Point mutations in a minibinder against a bacterial SRPBCC family protein

The target is a bacterial SRPBCC family protein, with the sequence: MTTVYFSKVLNAPLPQVWEVVSDFGSLPTWFPFVTASELTPAGASHQVGAVRTNQIDNGTEVVEKLTELSDRHHRISYDVIGGDAPVRDYSATLTVYEVSDTATCFVTWTASFDAVGDAESIAAWVRNGIFRDCLAALEEALLPTAEMS

The starting minibinder is: DDEDLEEVEEELIELFEEYQSLKDPDERREYLKELARRVMELYENGKISNSAIFAAFALLYAFAYAAEEKQ

A model of the two together, with the target as the first chain:
């Protein structure tokens, strides 16, 4: 059992961040290397048990199942159930907390899995290549632009 | 830059080829760890993309899984 934890304060208000991360089909909007995410059933963005099939820009795919979605607690959990990911029994949870003093939010992202191969390096990739870097991309995507107003 | 990316890709190919030439199971497992560390180092230094590291780790997973099946 390998575990990963990452956390970050995002310079964006909780409702904006939660709207994106709670939409199970939203990965292409904030994961730079995901080109498409197809839901089964179609349109089931907030339905526990829904499956997303994520197309990676290198031609591989990762299939994930939504296992928990709590609007009250701003928490989403999911499992990897198929595709080309280099992990077994992978479960993850992302939670968003309000930082009321600054109108920002504090995001935690955890995973547990069995690594095949070098667990330390795979955990570093999950923590830094996925959690850290995709949250940074999410924050950048939510920054206001003059042309978008 | 395109030249830097091509050089890194060639290095990764050579490292995977060296892995394939190793005979001893313990040496192969240790080399997979070194390869994974090198791939992660390249990513952190901005030399390879996230999708390239994804593909490299998927390949390392396949090699490690195949080695476990042979043992």
């Amino acid at each position: 059992m390998t575990t990963v934890y990452f956390s970050k304060v995002l310079n964006a208000p909780l409702p904006q961040v939660w709207e994106v991360v709670s939409d199970f089909g939203s990965l292409p909007t904030w994961f730079p290397f995901v080109t498409a995410s197809e839901l089964t059933p179609a349109g089931a963005s907030h339905q526990v048990g829904a499956v997303r099939t994520n197309q990676i820009d290198n031609g591989t795919e990762v299939v994930e199942k939504l296992t928990e979605l709590s609007d009250r607690h701003h928490r989403i959990s999911y499992d990897v159930i198929g595709g080309d990911a280099p992990v077994r029994d992978y479960s993850a949870t992302l939670t968003v907390y309000e930082v009321s003093d600054t109108a920002t939010c504090f995001v935690t992202w955890t995973a547990s899995f069995d690594a095949v191969g070098d667990a330390e390096s795979i955990a570093a990739w999950v923590r830094n290549g996925i959690f850290r870097d995709c949250l940074a991309a999410l924050e950048e995507a939510l920054l206001p632009t003059a042309e978008m107003s | 830059d395109d030249e830097d990316l091509e050089e890194v890709e060639e290095e990764l190919i050579e490292l995977f080829e060296e892995y394939q030439s190793l005979k001893d199971p313990d040496e192969r497992r240790e080399y997979l760890k070194e390869l994974a560390r090198r791939v992660m180092e390249l990513y952190e230094n901005g030399k390879i993309s996230n999708s390239a590291i994804f593909a490299a780790f998927a390949l390392l997973y396949a090699f490690a899984y195949a080695a476990e099946e042979k043992q």

All structures and binding effects described here are predicted by computation, not measured in a laboratory.

The first mutant has aspartate in place of Ser51, in the binder's third helix. The starting design has no reliable pose, so the serine's contacts are unknown. Model output indicates impaired binding. The mutant cannot be placed reliably either, leaving no contacts to explain the result. The starting design remains the current lead.

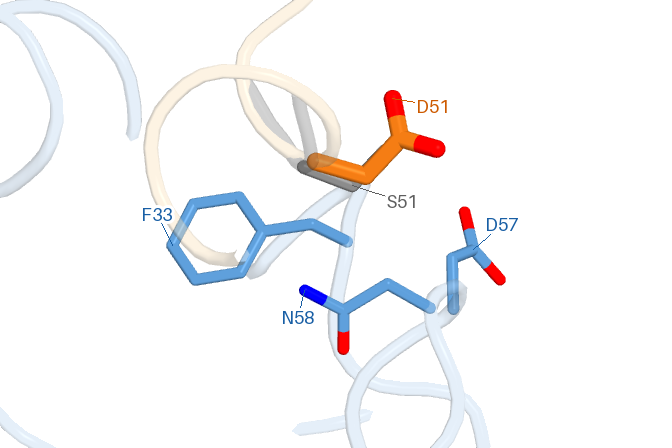
Aspartate in place of Ser51 near target Phe33, Asp57 and Asn58, with the old side chain gray, the new one orange and target residues blue. Only one of the repeated predictions is pictured each time, with dashes for its possible hydrogen bonds; the text follows the consensus of the predictions, so the two can differ.

Next is glutamine in place of Asn50, a neighbor whose contacts are also unknown. Compared with the current lead, it produces tighter predicted binding. A well-defined pose emerges, with Gln50 resting against target Phe33 and hydrogen bonding to the backbone of target Gly129. The extra methylene probably brings the amide within reach of that backbone. This mutant becomes the current lead.

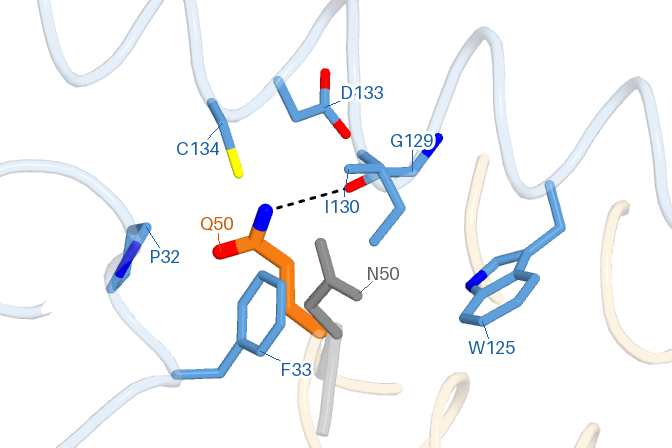
Glutamine in place of Asn50, with target residues including Pro32, Phe33 and Gly129.

Aspartate goes in place of Ile53, a third-helix residue lying against target Trp125. The mutant is likely a far poorer binder than the current lead. Its pose is uncertain, but pressing a carboxylate against an indole ring would plausibly cost hydration with little in return.

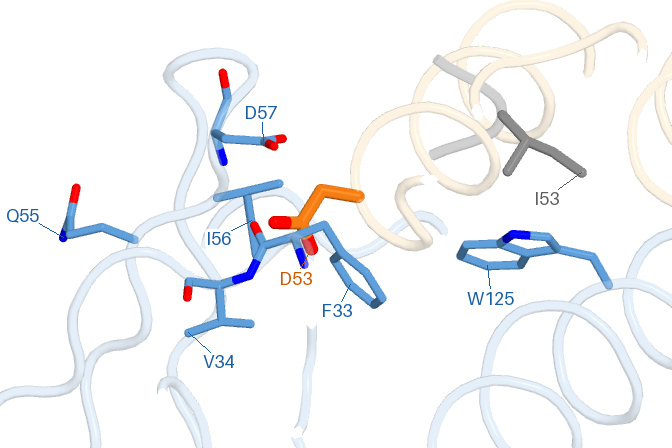
Aspartate in place of Ile53, overlaid on the earlier pose, with target residues including Phe33 and Trp125.

Leucine in place of Phe54 changes a third-helix ring that touches target Phe33, Ile56, Val62 and Trp125. This mutation is expected to weaken binding. No dependable pose results. Leucine is still hydrophobic, but may be too small to span this cluster.

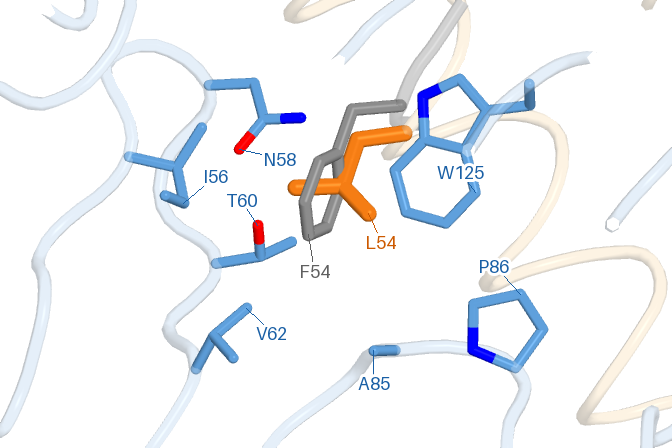
Leucine in place of Phe54, with target residues including Ile56, Val62 and Trp125.

Valine in place of Phe54 tests the same hydrophobic contacts. The model reports greatly impaired binding, again without a settled pose. Valine presumably leaves more empty space than leucine, and its branching near the backbone suits a helix less well.

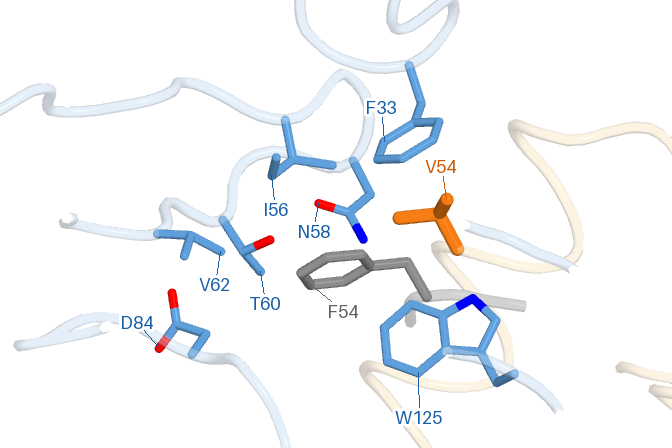
Valine in place of Phe54, with target residues including Phe33, Ile56, Val62 and Trp125.

Glutamine in place of Ile53 revisits the contact with target Trp125. It produces looser predicted binding than the current lead, and the placement is unclear. A polar group seems unwelcome here, though a neutral amide costs less than aspartate's charge.

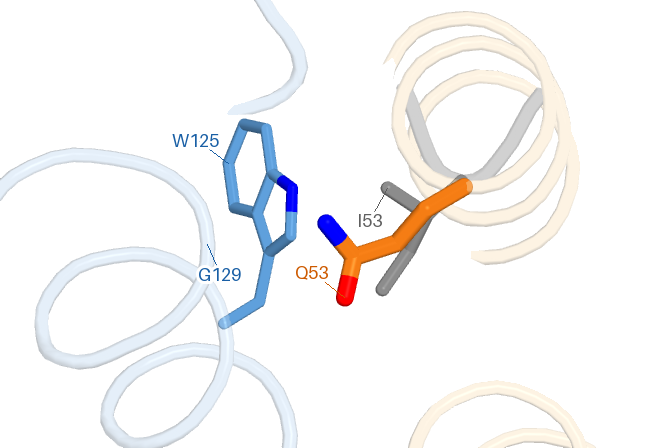
Glutamine in place of Ile53, beside target Trp125 and Gly129.

In the second helix, proline goes in place of Glu44, which hydrogen bonds to target Asn128 and forms a salt bridge with target Arg132. This is likely a much poorer binder than the current lead, and it has no trustworthy pose. Proline removes the charge and lacks a backbone NH, so it may also distort the helix.

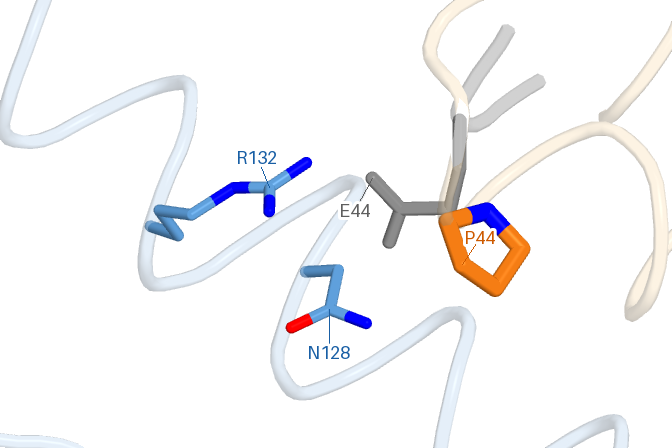
Proline in place of Glu44, near target Asn128 and Arg132.

Aspartate in place of Glu44 shortens the side chain that meets target Asn128 and Arg132. It is expected to weaken binding. Asp44 only grazes those residues, and the salt bridge between binder Glu68 and target Arg88 also disappears. Charge alone appears insufficient without glutamate's reach.

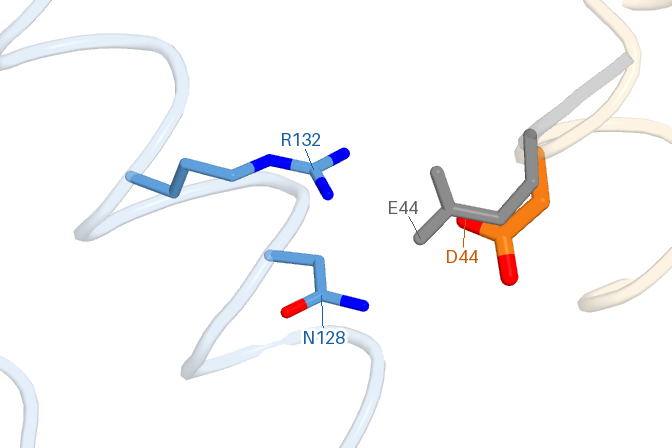
Aspartate in place of Glu44, near target Asn128 and Arg132.

Next comes valine in place of Ser51. In the current lead, the serine hydrogen bonds to target Asp57 and, through its backbone, to target Asn58. The model points to severely impaired binding, with no clear pose. Valine probably crowds this loop while offering no hydroxyl. The earlier aspartate could not donate serine's hydrogen bond either, and may have been repelled by target Asp57.

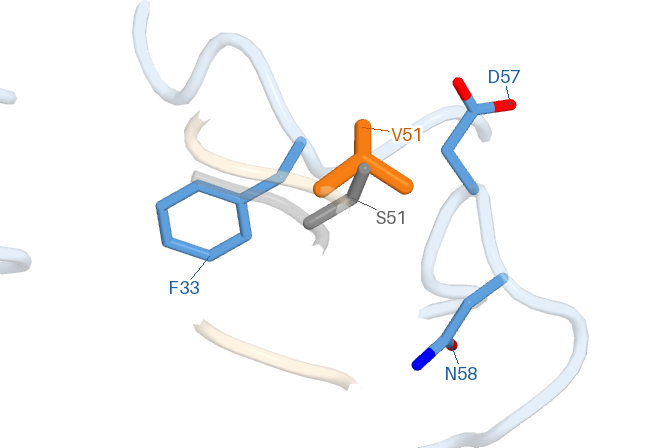
Valine in place of Ser51, near target Phe33, Asp57 and Asn58.

Tyrosine in place of Phe57 adds a hydroxyl to a third-helix ring nestled among target Pro86, Ser121, Ile122 and Trp125. Predicted binding is looser than for the current lead, and the pose becomes uncertain. This largely nonpolar site may lack room or a partner for the hydroxyl.

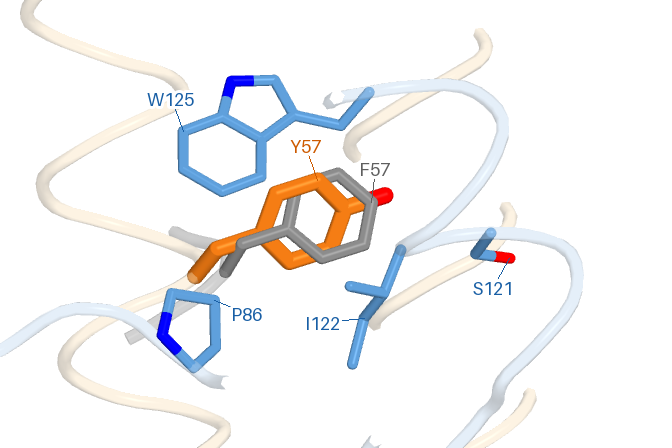
Tyrosine in place of Phe57, among target Pro86, Ser121, Ile122 and Trp125.

Arginine in place of Phe57 alters the same ring beside target Pro86 and Trp125. The mutant is likely a far poorer binder than the current lead and cannot be positioned with confidence. Losing the ring and burying a charge would plausibly cost more than adding a hydroxyl.

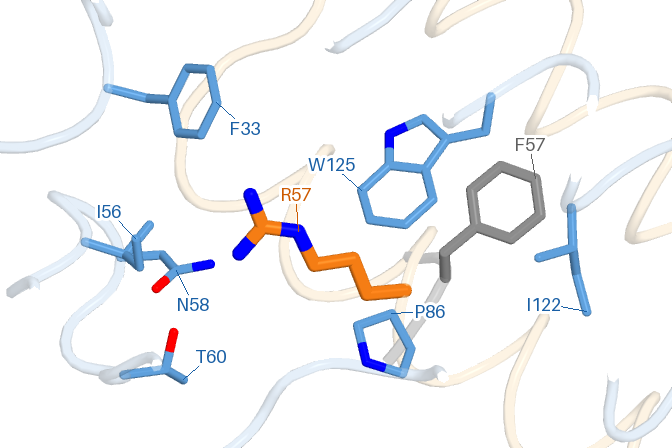
Arginine in place of Phe57, overlaid on the earlier pose, with target residues including Pro86, Ile122 and Trp125.

Near the end of the third helix, aspartate goes in place of Glu68, the salt-bridge partner of target Arg88. This is expected to weaken binding. Asp68 makes no lasting contact with the target, suggesting that here too the shorter acid falls short of its arginine.

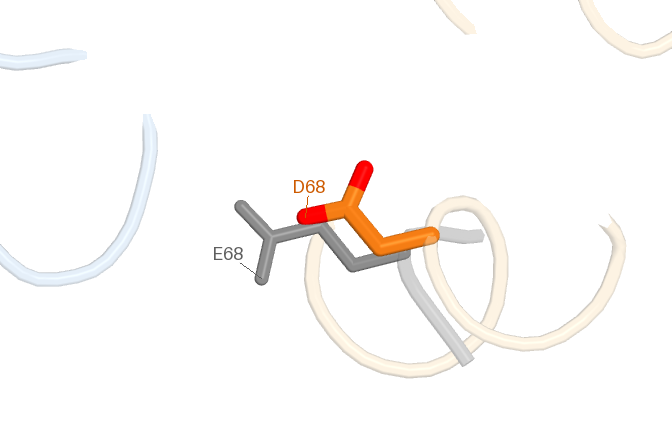
Aspartate in place of Glu68, with the old binder overlaid on the new pose and no target residue close enough to draw.

Asparagine in place of Met40 changes a second-helix residue that leans on target Ala124 and Trp125. The model shows greatly improved binding. Asn40 hydrogen bonds to the backbone of target Ser121, while binder Glu44 loses its hydrogen bond to target Asn128. A short amide anchored to the backbone may suit this spot better than a long, flexible methionine. The mutant, which retains Gln50, becomes the current lead.

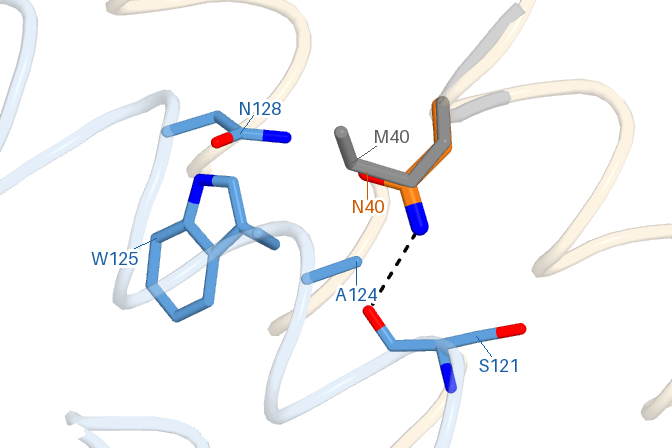
Asparagine in place of Met40, near target Ser121, Ala124, Trp125 and Asn128.

Phenylalanine in place of Tyr61 removes the hydroxyl from a third-helix ring touching target Pro86, Val87 and Val116. It produces predicted binding about equivalent to that of the current lead. Phe61 touches the same residues, so the hydroxyl appears dispensable. The mutation is not carried forward.

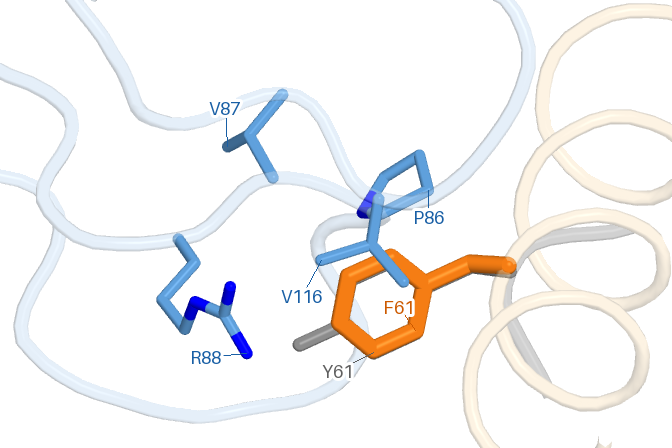
Phenylalanine in place of Tyr61, near target Pro86, Val87, Arg88 and Val116.

A turn further along, valine goes in place of Tyr65, which rests on target Val116. The mutant is likely on par with the current lead. Val65 only brushes target Arg88 and Val116, implying that the tyrosine's contact adds little. The current lead keeps Tyr65.

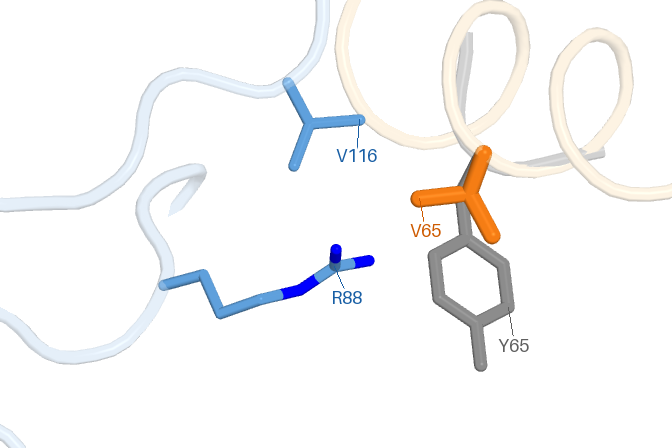
Valine in place of Tyr65, near target Arg88 and Val116.

Arginine in place of Ser51 returns to the hydrogen bonds with target Asp57 and Asn58. It is expected to weaken binding. Arg51 lies against target Asp57 and hydrogen bonds to its backbone, but forms no salt bridge. The bond to target Asn58 is gone, and binder Phe54 loses contact with target Val62. Together with aspartate and valine, this suggests that the loop suits a small hydroxyl-bearing residue.

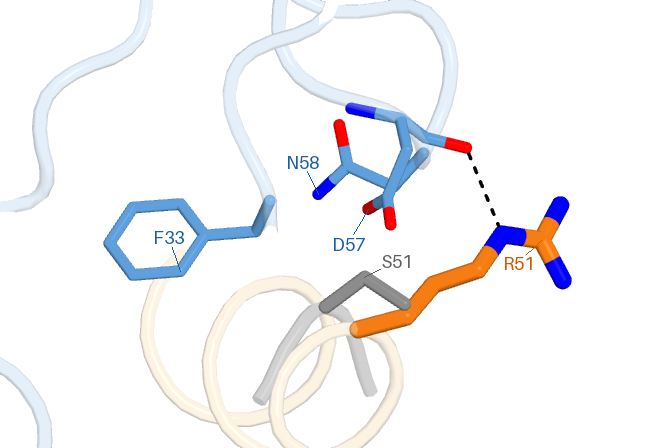
Arginine in place of Ser51, near target Phe33, Asp57 and Asn58.

Leucine goes in place of Gln50, which now touches target Pro32 and Phe33 and hydrogen bonds to the backbone of target Gly129. Model output indicates sharply impaired binding, with no reliable pose. Leucine cannot make that hydrogen bond and asparagine may be too short for it, so both amide and length seem to matter.

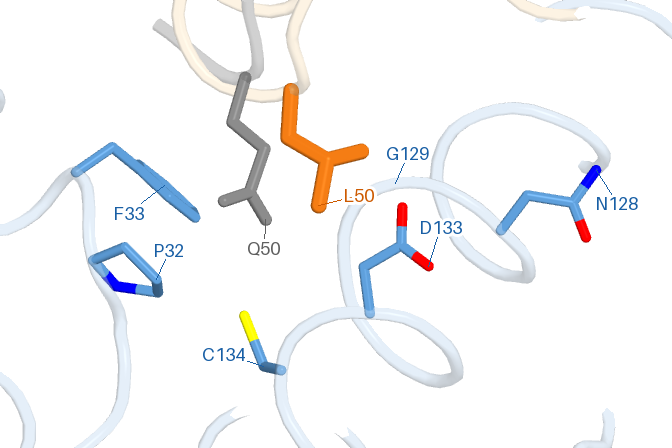
Leucine in place of Gln50, overlaid on the earlier pose, with target residues including Pro32, Phe33 and Gly129.

Alanine in place of Ile53 trims the side chain facing target Trp125. Predicted binding is roughly equivalent to that of the current lead. Ala53 still touches the tryptophan. Given the results for aspartate and glutamine, nonpolar character appears more important here than size. The current lead keeps Ile53.

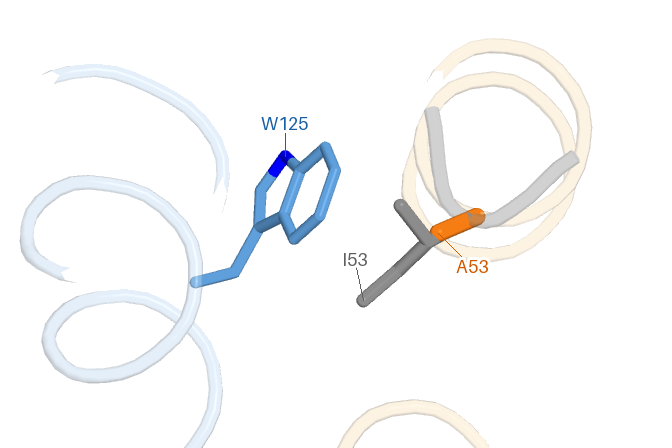
Alanine in place of Ile53, beside target Trp125.

The best design overall carries glutamine in place of Asn50 and asparagine in place of Met40. It is predicted to bind far better than the starting design, with a confidently modelled interface. Its sequence is: DDEDLEEVEEELIELFEEYQSLKDPDERREYLKELARRVNELYENGKISQSAIFAAFALLYAFAYAAEEKQ

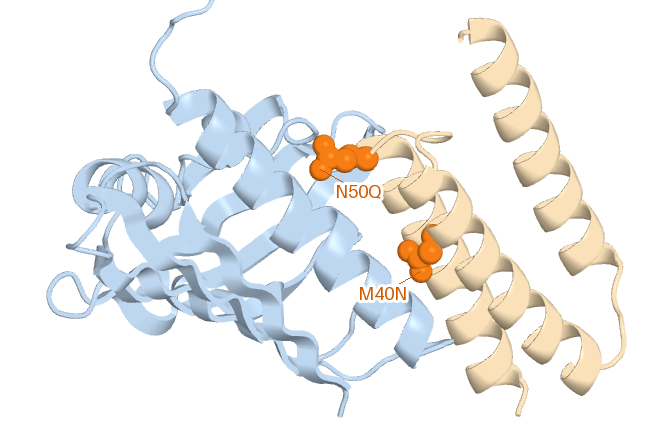
The final complex, with the target pale blue, the binder pale orange and the side chains that differ from the start as orange spheres.

For this target, the predictions favor phenylalanines at binder positions 54 and 57, covering the hydrophobic surface around target Pro86 and Trp125. They disfavor smaller aliphatic residues at 54 and polar or charged groups at 57. Position 53 accepts isoleucine or alanine, but not the polar residues tried. Position 61 takes tyrosine or phenylalanine, and 65 tolerates valine.

Around this core, the predictions favor polar side chains of the appropriate length: binder Asn40 and Gln50 for the target backbone at Ser121 and Gly129, binder Ser51 for target Asp57 and Asn58, and binder Glu44 and Glu68 for target Arg132 and Arg88. They argue against shortening either glutamate, proline at 44, leucine at 50, and charged or branched replacements at 51. Binder Lys33, Tyr43, Ala55 and Ala64 also touch the target in the final model, but their preferences remain untested.